# Redesigning a nanobody against a Bradyrhizobium helix-turn-helix protein

The target was a helix-turn-helix domain-containing protein from Bradyrhizobium: MDQQKLDRAIGRRLKTLRTQAGMTLNELAGRSGVSRAMIGRVERAQSSATAALLNKLCAALDVTLSDVVALAEKPPERLVRLGG

The starting nanobody, numbered sequentially along its chain: QVKLQESGGGLVQPGGSLRLSCASSVPITSFDSLGWYRQAPGKQRELVAGITGDGSPNYADSVKGRFTISRDDAKNTVFLQMNSLTTEDTAVYYCNAIRDSPDDSKRYWGQGTQVTVSS

This is the structural model for those sequences.
């Protein structure tokens, strides 16, 4: 999978996890410490997420980094734990 | 102006069923996330069930297998079918929607509908 395809898969996966958890972009930004603008760019694959950025988002979404990266490489059918 | 209006709450005995409805004043296809939350007295509001724009549902562990979320885009309505109710399901249930835009991410709530499960 090339970098552009990986960025799109990660972005889609992060948006799915955020919306399933019922969070706005502002709420995820507040919980993660990542700016709203950066989350939006990553979700739209307009920026590549660094491992450090992904760790912050995953902690806020209560998922692991490996879950996001592994699911981005394969079709996702996993149940995501909702926030709380 | 977005308005969400819940209905279908009430008093029911353990083991019973209720179906909640949430009518939207705008097309529900305009939302990125729709869902049902609940808040019992003295507890934090919690997500019960969500559904994405592509129709993928998700459930809290405590309701999986008993509750079903669905949507009817033609009627601008989201439903929560609640079966095998227990007293722990007693709460105010709220409809919720999220709409992202390039400049904003807004959350909308309904007024809530009381569900009471008691013998």
């Amino acid at each position: 999978m090339d970098q552009q395809k990986l960025d799109r898969a990660i972005g889609r996966r992060l948006k799915t996890l955020r919306t399933q958890a019922g969070m706005t972009l502002n709420e995820l930004a507040g919980r993660s410490g990542v700016s709203r603008a950066m989350i939006g760019r990553v979700e739209r694959a307009q920026s590549s997420a660094t491992a450090a950025l992904l760790n912050k988002l995953c902690a806020a979404l209560d998922v692991t980094l490996s879950d996001v990266v592994a699911l981005a490489e394969k079709p996702p059918e996993r149940l995501v734990r909702l926030g709380g | 102006q977005v308005k969400l209006q819940e209905s279908g709450g009430g008093l029911v005995q353990p083991g019973g069923s209720l179906r909640l409805s949430c009518a939207s004043s705008v097309p529900i296809t305009s939302f990125d996330s729709l869902g049902w939350y609940r808040q019992a007295p003295g507890k934090q509001r919690e997500l019960v069930a969500g559904i994405t724009g592509d129709g993928s549902p998700n459930y809290a562990d405590s309701v999986k297998g008993r509750f079903t979320i669905s949507r009817d885009d033609a009627k601008n309505t989201v439903f929560l079918q609640m079966n095998s109710l227990t007293t722990e399901d007693t709460a105010v249930y709220y409809c919720n929607a999220i709409r992202d835009s390039p400049d904003d991410s807004k959350r909308y709530w309904g007024q809530g509908t009381q569900v009471t499960v008691s013998s």

Every structure and binding effect described here was computed rather than measured.

## The CDR3 loop

The first design made the change S105A in the binder's CDR3, where the serine lay against target T24 and L25 and hydrogen-bonded to the L25 backbone. Scored against the target, the variant showed a predicted loss in affinity. It could not be placed reliably, perhaps because alanine lacks the hydroxyl for that bond.

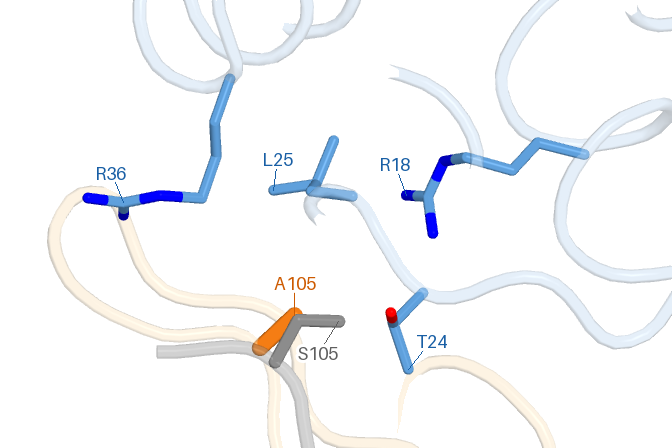
S105A near target R18, T24, L25 and R36, with the old side chain in gray, the new one in orange and target residues in blue. Only one of the repeated predictions is pictured each time, with dashes for its possible hydrogen bonds; some don't hold up in repeat predictions, and the text doesn't count them.

Next came S101T/P102E. Binder S101 had no lasting contact, and P102 only grazed target R36. The takeaway: predicted binding improved, and the pair entered the running best. T101 still made no stable contact, but the E102 backbone hydrogen-bonded to target R44, while binder D103 gained a salt bridge to R44 and settled against target A37. Removing proline may have freed the loop, though the two changes were not separated.

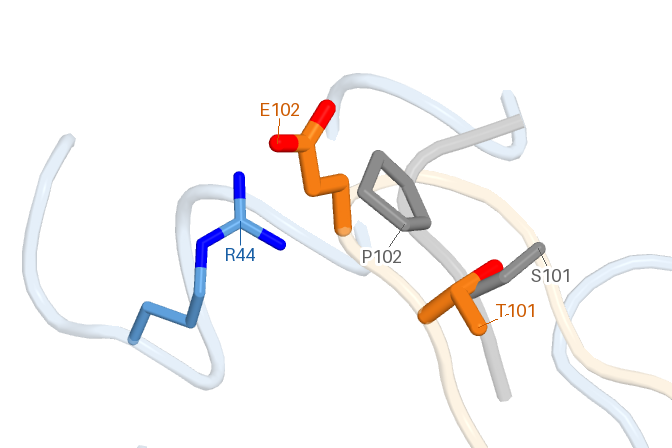
S101T/P102E beside target R44.

D104F replaced a CDR3 aspartate that brushed target L25, N26 and R36. Once it was made, the modelled interaction was undermined, and no dependable pose emerged. A bulky ring may fit poorly at this largely polar spot.

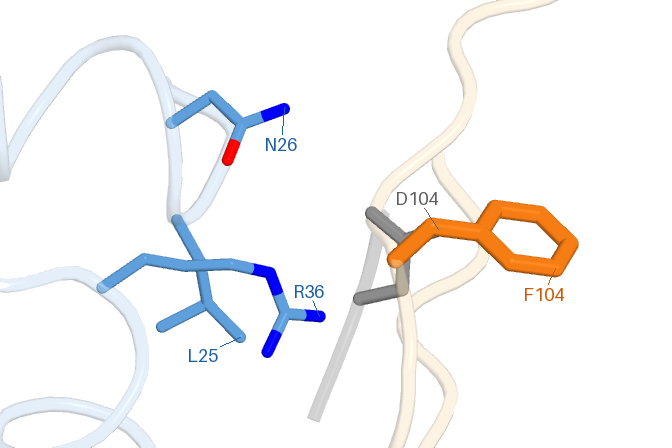
D104F with target L25, N26 and R36.

S105A was then tried on the new running best, where the serine still met target T24 and L25 and bonded to the L25 backbone. The variant lost a great deal of predicted affinity. Its placement was again uncertain, which strengthened the case for the hydroxyl.

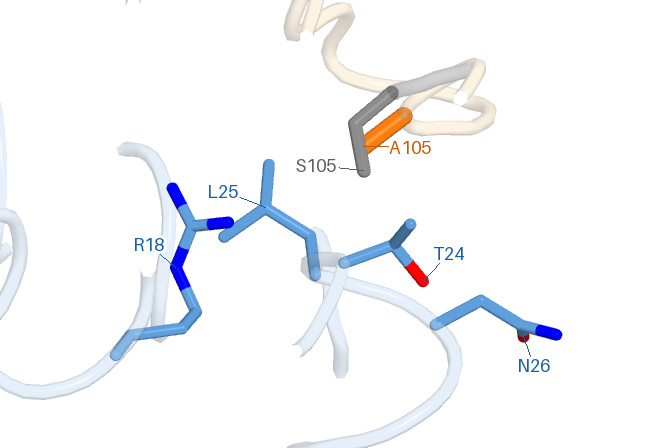
S105A among target R18, T24, L25 and N26.

## CDR1 and CDR3

S33K altered a CDR1 serine that rested on target T19 and hydrogen-bonded to its backbone. The consequence was weakened predicted binding, with no convincing pose. Lysine is probably too long to reproduce that close bond, and it brings positive charge toward a helix already carrying K15 and R18.

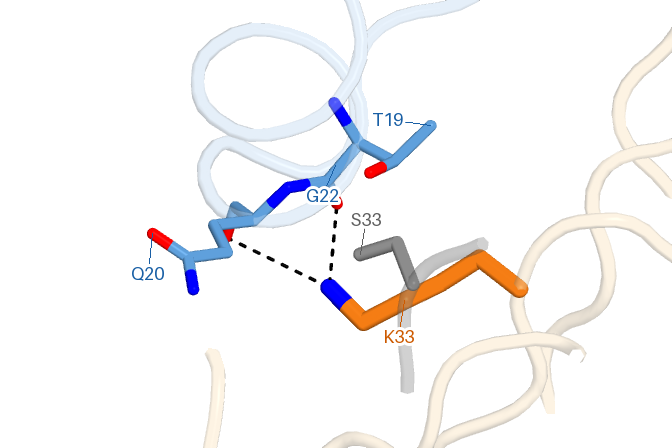
S33K near target T19, Q20 and G22.

D32T/E102R changed both loops. Binder D32 leaned on target K15 and formed a salt bridge with it, while E102 bonded to target R44 through its backbone. The computed effect on binding was detrimental. T32 only skimmed K15 and T19. R102 kept the backbone bond and lay against R44, but put like charges together, and binder D103 lost its hold on target A37 and R44. Either the missing salt bridges or the repulsion could have been responsible.

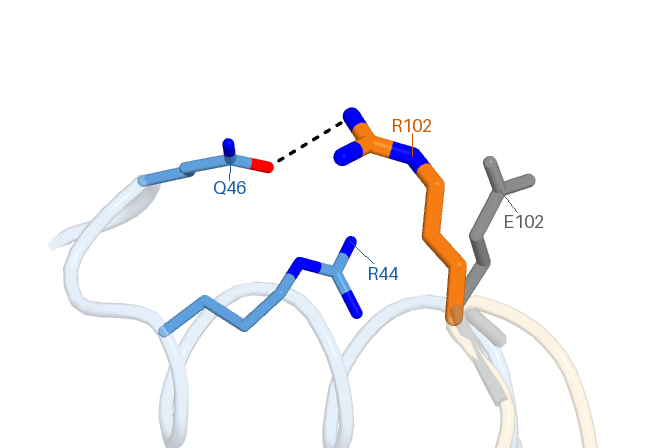
E102R beside target R44 and Q46.

D32N changed just the aspartate paired with target K15. Against the target, this variant came out with a predicted loss in affinity. N32 made only glancing contact with K15 and T19. Binder L47 also left target A21, and D103 again let go of A37 and R44. Since asparagine is about the same size as aspartate but neutral, the charge probably mattered in this pose.

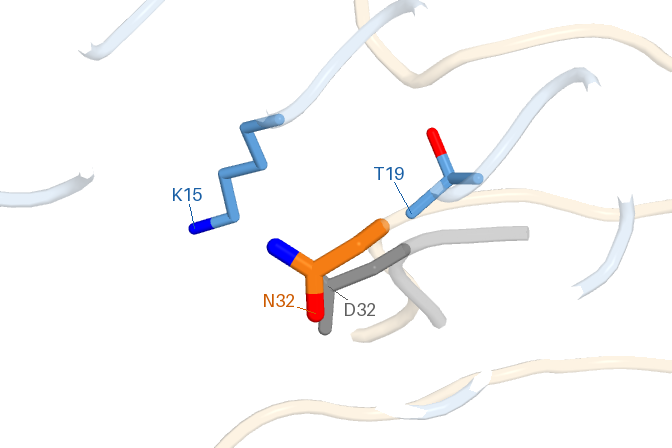
D32N with target K15 and T19.

## CDR2 and CDR3

S56A/S105I combined a change in CDR2, where S56 grazed target Q20, with a change to the serine bonded to the target's L25 backbone. Here the takeaway was that predicted binding deteriorated sharply. The complex could not be modelled with confidence. Isoleucine, like alanine, has no hydroxyl, which fits the earlier results at 105, but S56A may have contributed.

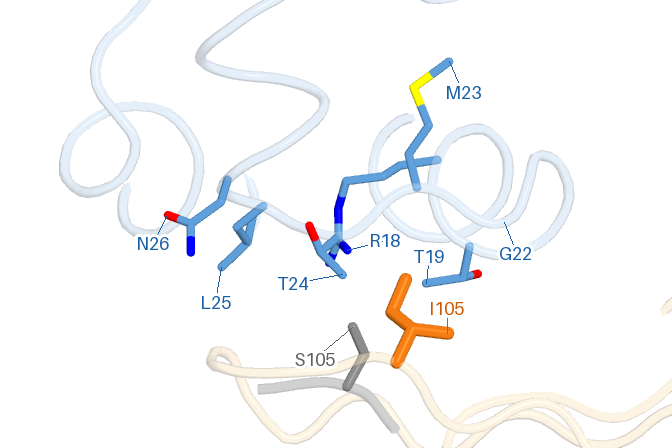
S105I near target R18, T19 and G22 through N26.

In G50F/D104T, the CDR2 glycine had no stable contact, and the aspartate lightly touched target L25, N26 and R36. With these changes made, the modelled interaction was greatly strengthened, and both were carried forward. F50 lay on target G22, whose lack of a side chain plausibly leaves room for a ring, and the T104 backbone hydrogen-bonded to target R36. Neither change was tested alone.

The wider interface shifted too. The backbone of binder P57 bonded to target Q20, binder I98 met target T19, and binder D100 met target T24. Meanwhile, binder Y37 lost its bond to the target's G22 backbone, and D32 left target K15 entirely, so that salt bridge was evidently dispensable in the new arrangement.

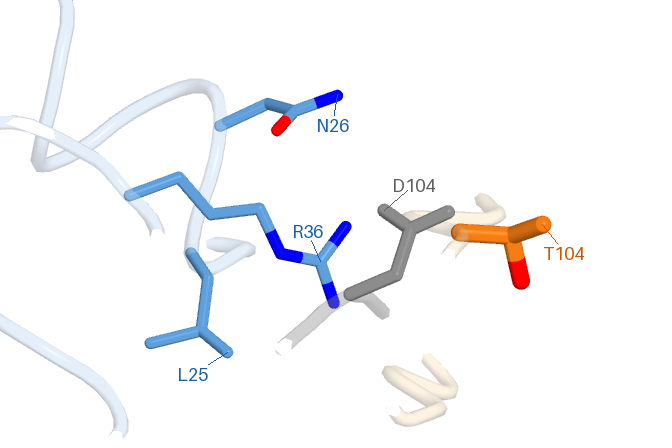
D104T with target L25, N26 and R36.

K106Y replaced a CDR3 lysine at the fringe of target T24. The variant gained predicted affinity and became the running best. The contacts do not explain why: Y106 touched T24 just as lightly, and binder S105 lost a hydrogen bond to target N26. Shedding positive charge near an arginine-rich surface is one possibility.

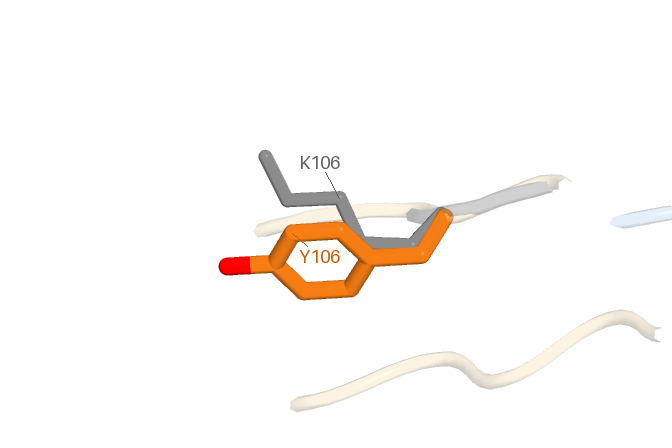
K106Y, with no target residue close enough to draw.

## Around the CDR2 turn

G53S/D54G changed two binder residues that had no lasting contact with the target. The predicted consequence was weakened binding. Neither new residue engaged the target, and the loss came even though binder D32 regained its salt bridge with target K15. Glycine permits backbone angles that other residues resist, so moving it may have disturbed the turn.

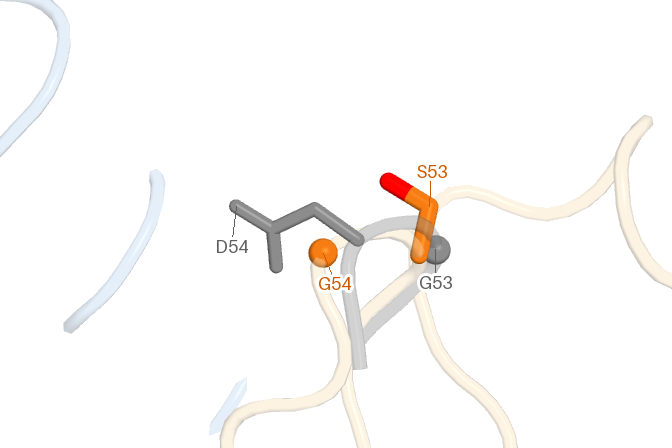
G53S/D54G, with no target residue near enough to show.

D54G/G55Y also involved positions without stable target contacts. Its effect on computed binding was roughly neutral, and the running best stayed as it was. Both new residues remained unengaged, although the backbone of binder S56 picked up a hydrogen bond to target Q20.

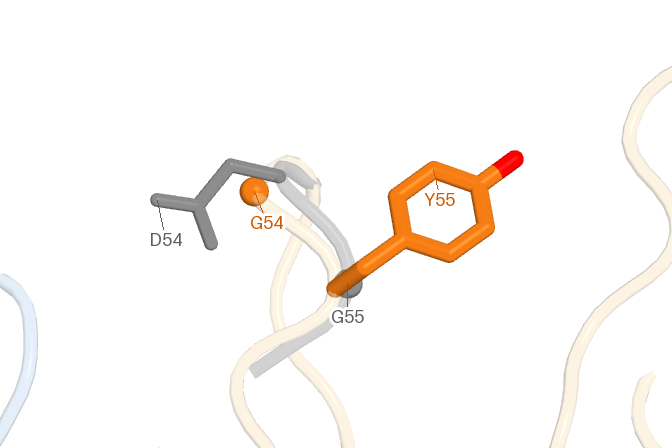
D54G/G55Y, with no target residue within drawing range.

S56P/Y106F altered two peripheral residues, the serine brushing target T16 and Q20 and the tyrosine brushing target T24. This variant showed a large predicted loss in affinity and gave no trustworthy pose. Proline may have strained CDR2, or the tyrosine hydroxyl may have mattered, but such faint contacts could not settle the question.

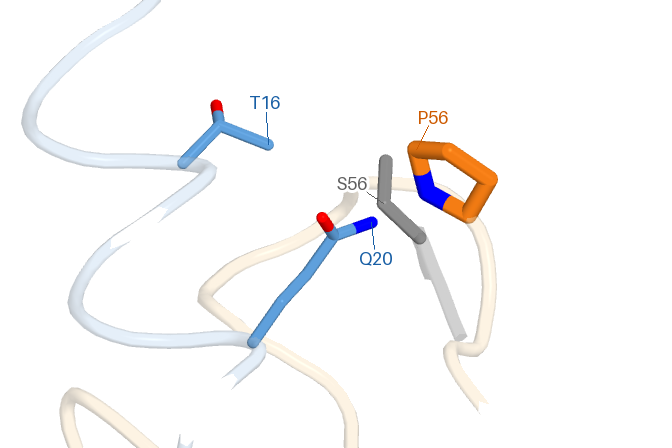
S56P near target T16 and Q20, with the variant laid onto the earlier design's pose.

G55Y was then made alone, at a glycine with no steady hold on the target. The takeaway: modelled binding deteriorated severely. Y55 found no stable partner, and the salt bridge from binder D32 to target K15 returned. Because the same tyrosine had been tolerated alongside D54G, the turn may need a glycine at either 54 or 55.

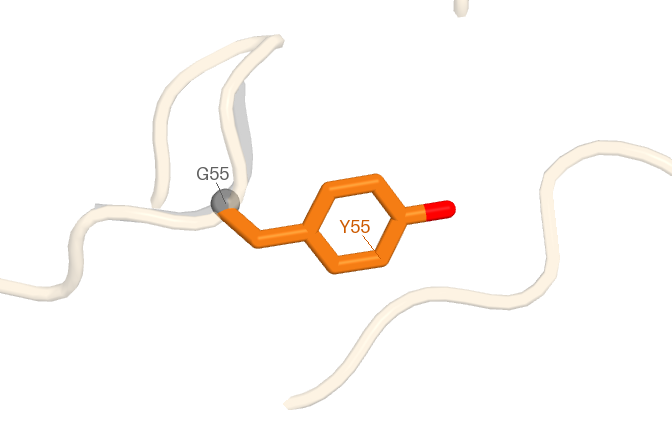
G55Y, with the old binder laid onto the new pose and no target residue close enough to draw.

## The loops facing target T16 to R36

S56H/S105H put histidines in place of two serines. Binder S56 skimmed target T16 and Q20, while S105 now sat against target T24 and N26, hydrogen-bonding to the N26 backbone and to R36. Once the pair was introduced, the predicted interaction was badly undermined, and the binder's position became uncertain. Histidine can form hydrogen bonds, but its ring is probably too large for the place serine occupied at 105. A cost at 56 could not be excluded.

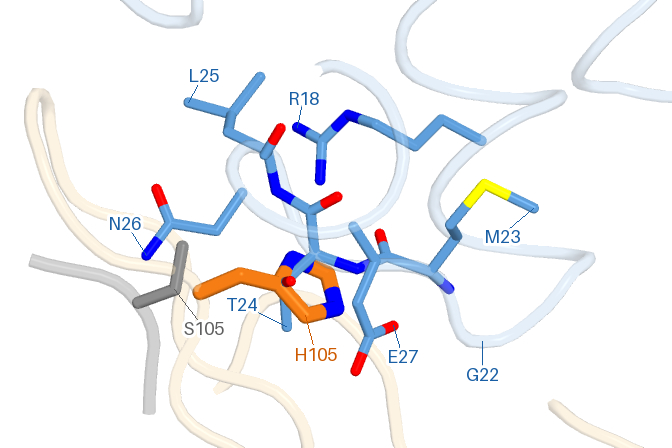
S105H near target R18 and G22 through E27, with the variant laid onto the earlier design's pose.

In S33T/D100R, the serine rested on target T19 and bonded to its backbone. The CDR3 aspartate formed salt bridges with target R18 and R36, lay against T24 and L25, and bonded to the L25 backbone. The variant lost much of its predicted affinity and had no reliable pose. Placing an arginine between target arginines is the likeliest cause, though threonine's extra methyl group may also have crowded T19.

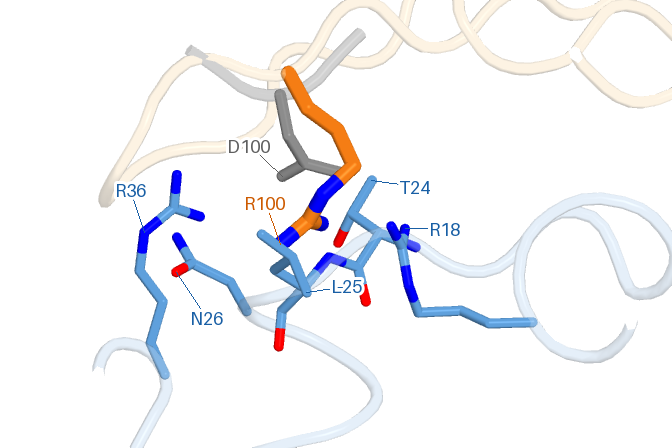
D100R among target R18, T24, L25, N26 and R36, with the variant laid onto the earlier design's pose.

## What this target wants

The best design overall carried G50F/S101T/P102E/D104T/K106Y. It had a confidently modelled interface and far better predicted binding than the starting nanobody.

Its sequence: QVKLQESGGGLVQPGGSLRLSCASSVPITSFDSLGWYRQAPGKQRELVAFITGDGSPNYADSVKGRFTISRDDAKNTVFLQMNSLTTEDTAVYYCNAIRDTEDTSYRYWGQGTQVTVSS

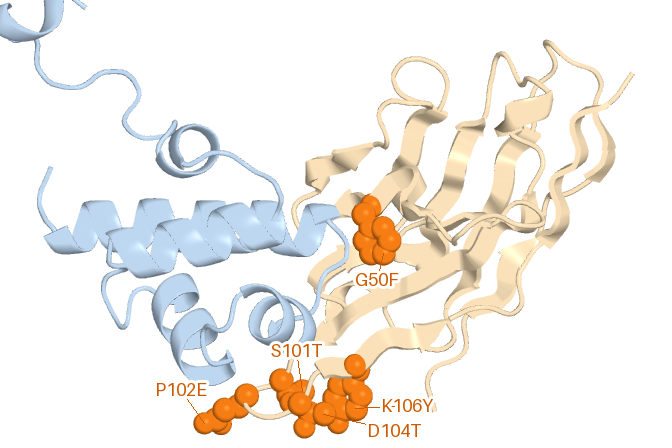
The whole final complex, with the target in pale blue, the binder in pale orange and side chains that differ from the start as orange spheres.

The predictions favor an acidic residue at binder position 100, paired with target R18 and R36, and small serines at 33 and 105 that can reach the target backbone at T19 and N26. They also favor a CDR3 shape that presents the backbone of T101, E102 and T104 to target R36. Tyrosine was preferred over lysine at 106, for unclear reasons.

The rest of the modelled interface centers on target T19 through T24. Hydrophobic binder residues cover it, with L47 on A21, F50 on G22 and I98 along G22 to T24. Binder T52, P57 and N58 gather around target Q20, while binder R107 bonds to the G22 backbone and pairs with target E27. Most of these positions were never varied, so their roles rest on the structure alone.

The predictions argue against replacing S105, putting phenylalanine at 104, or adding positive charge at 33, 100 or 102, although the last two were tested only in pairs. They also favor keeping glycine in the CDR2 turn, where a residue that made no steady contact with the target still mattered to predicted binding.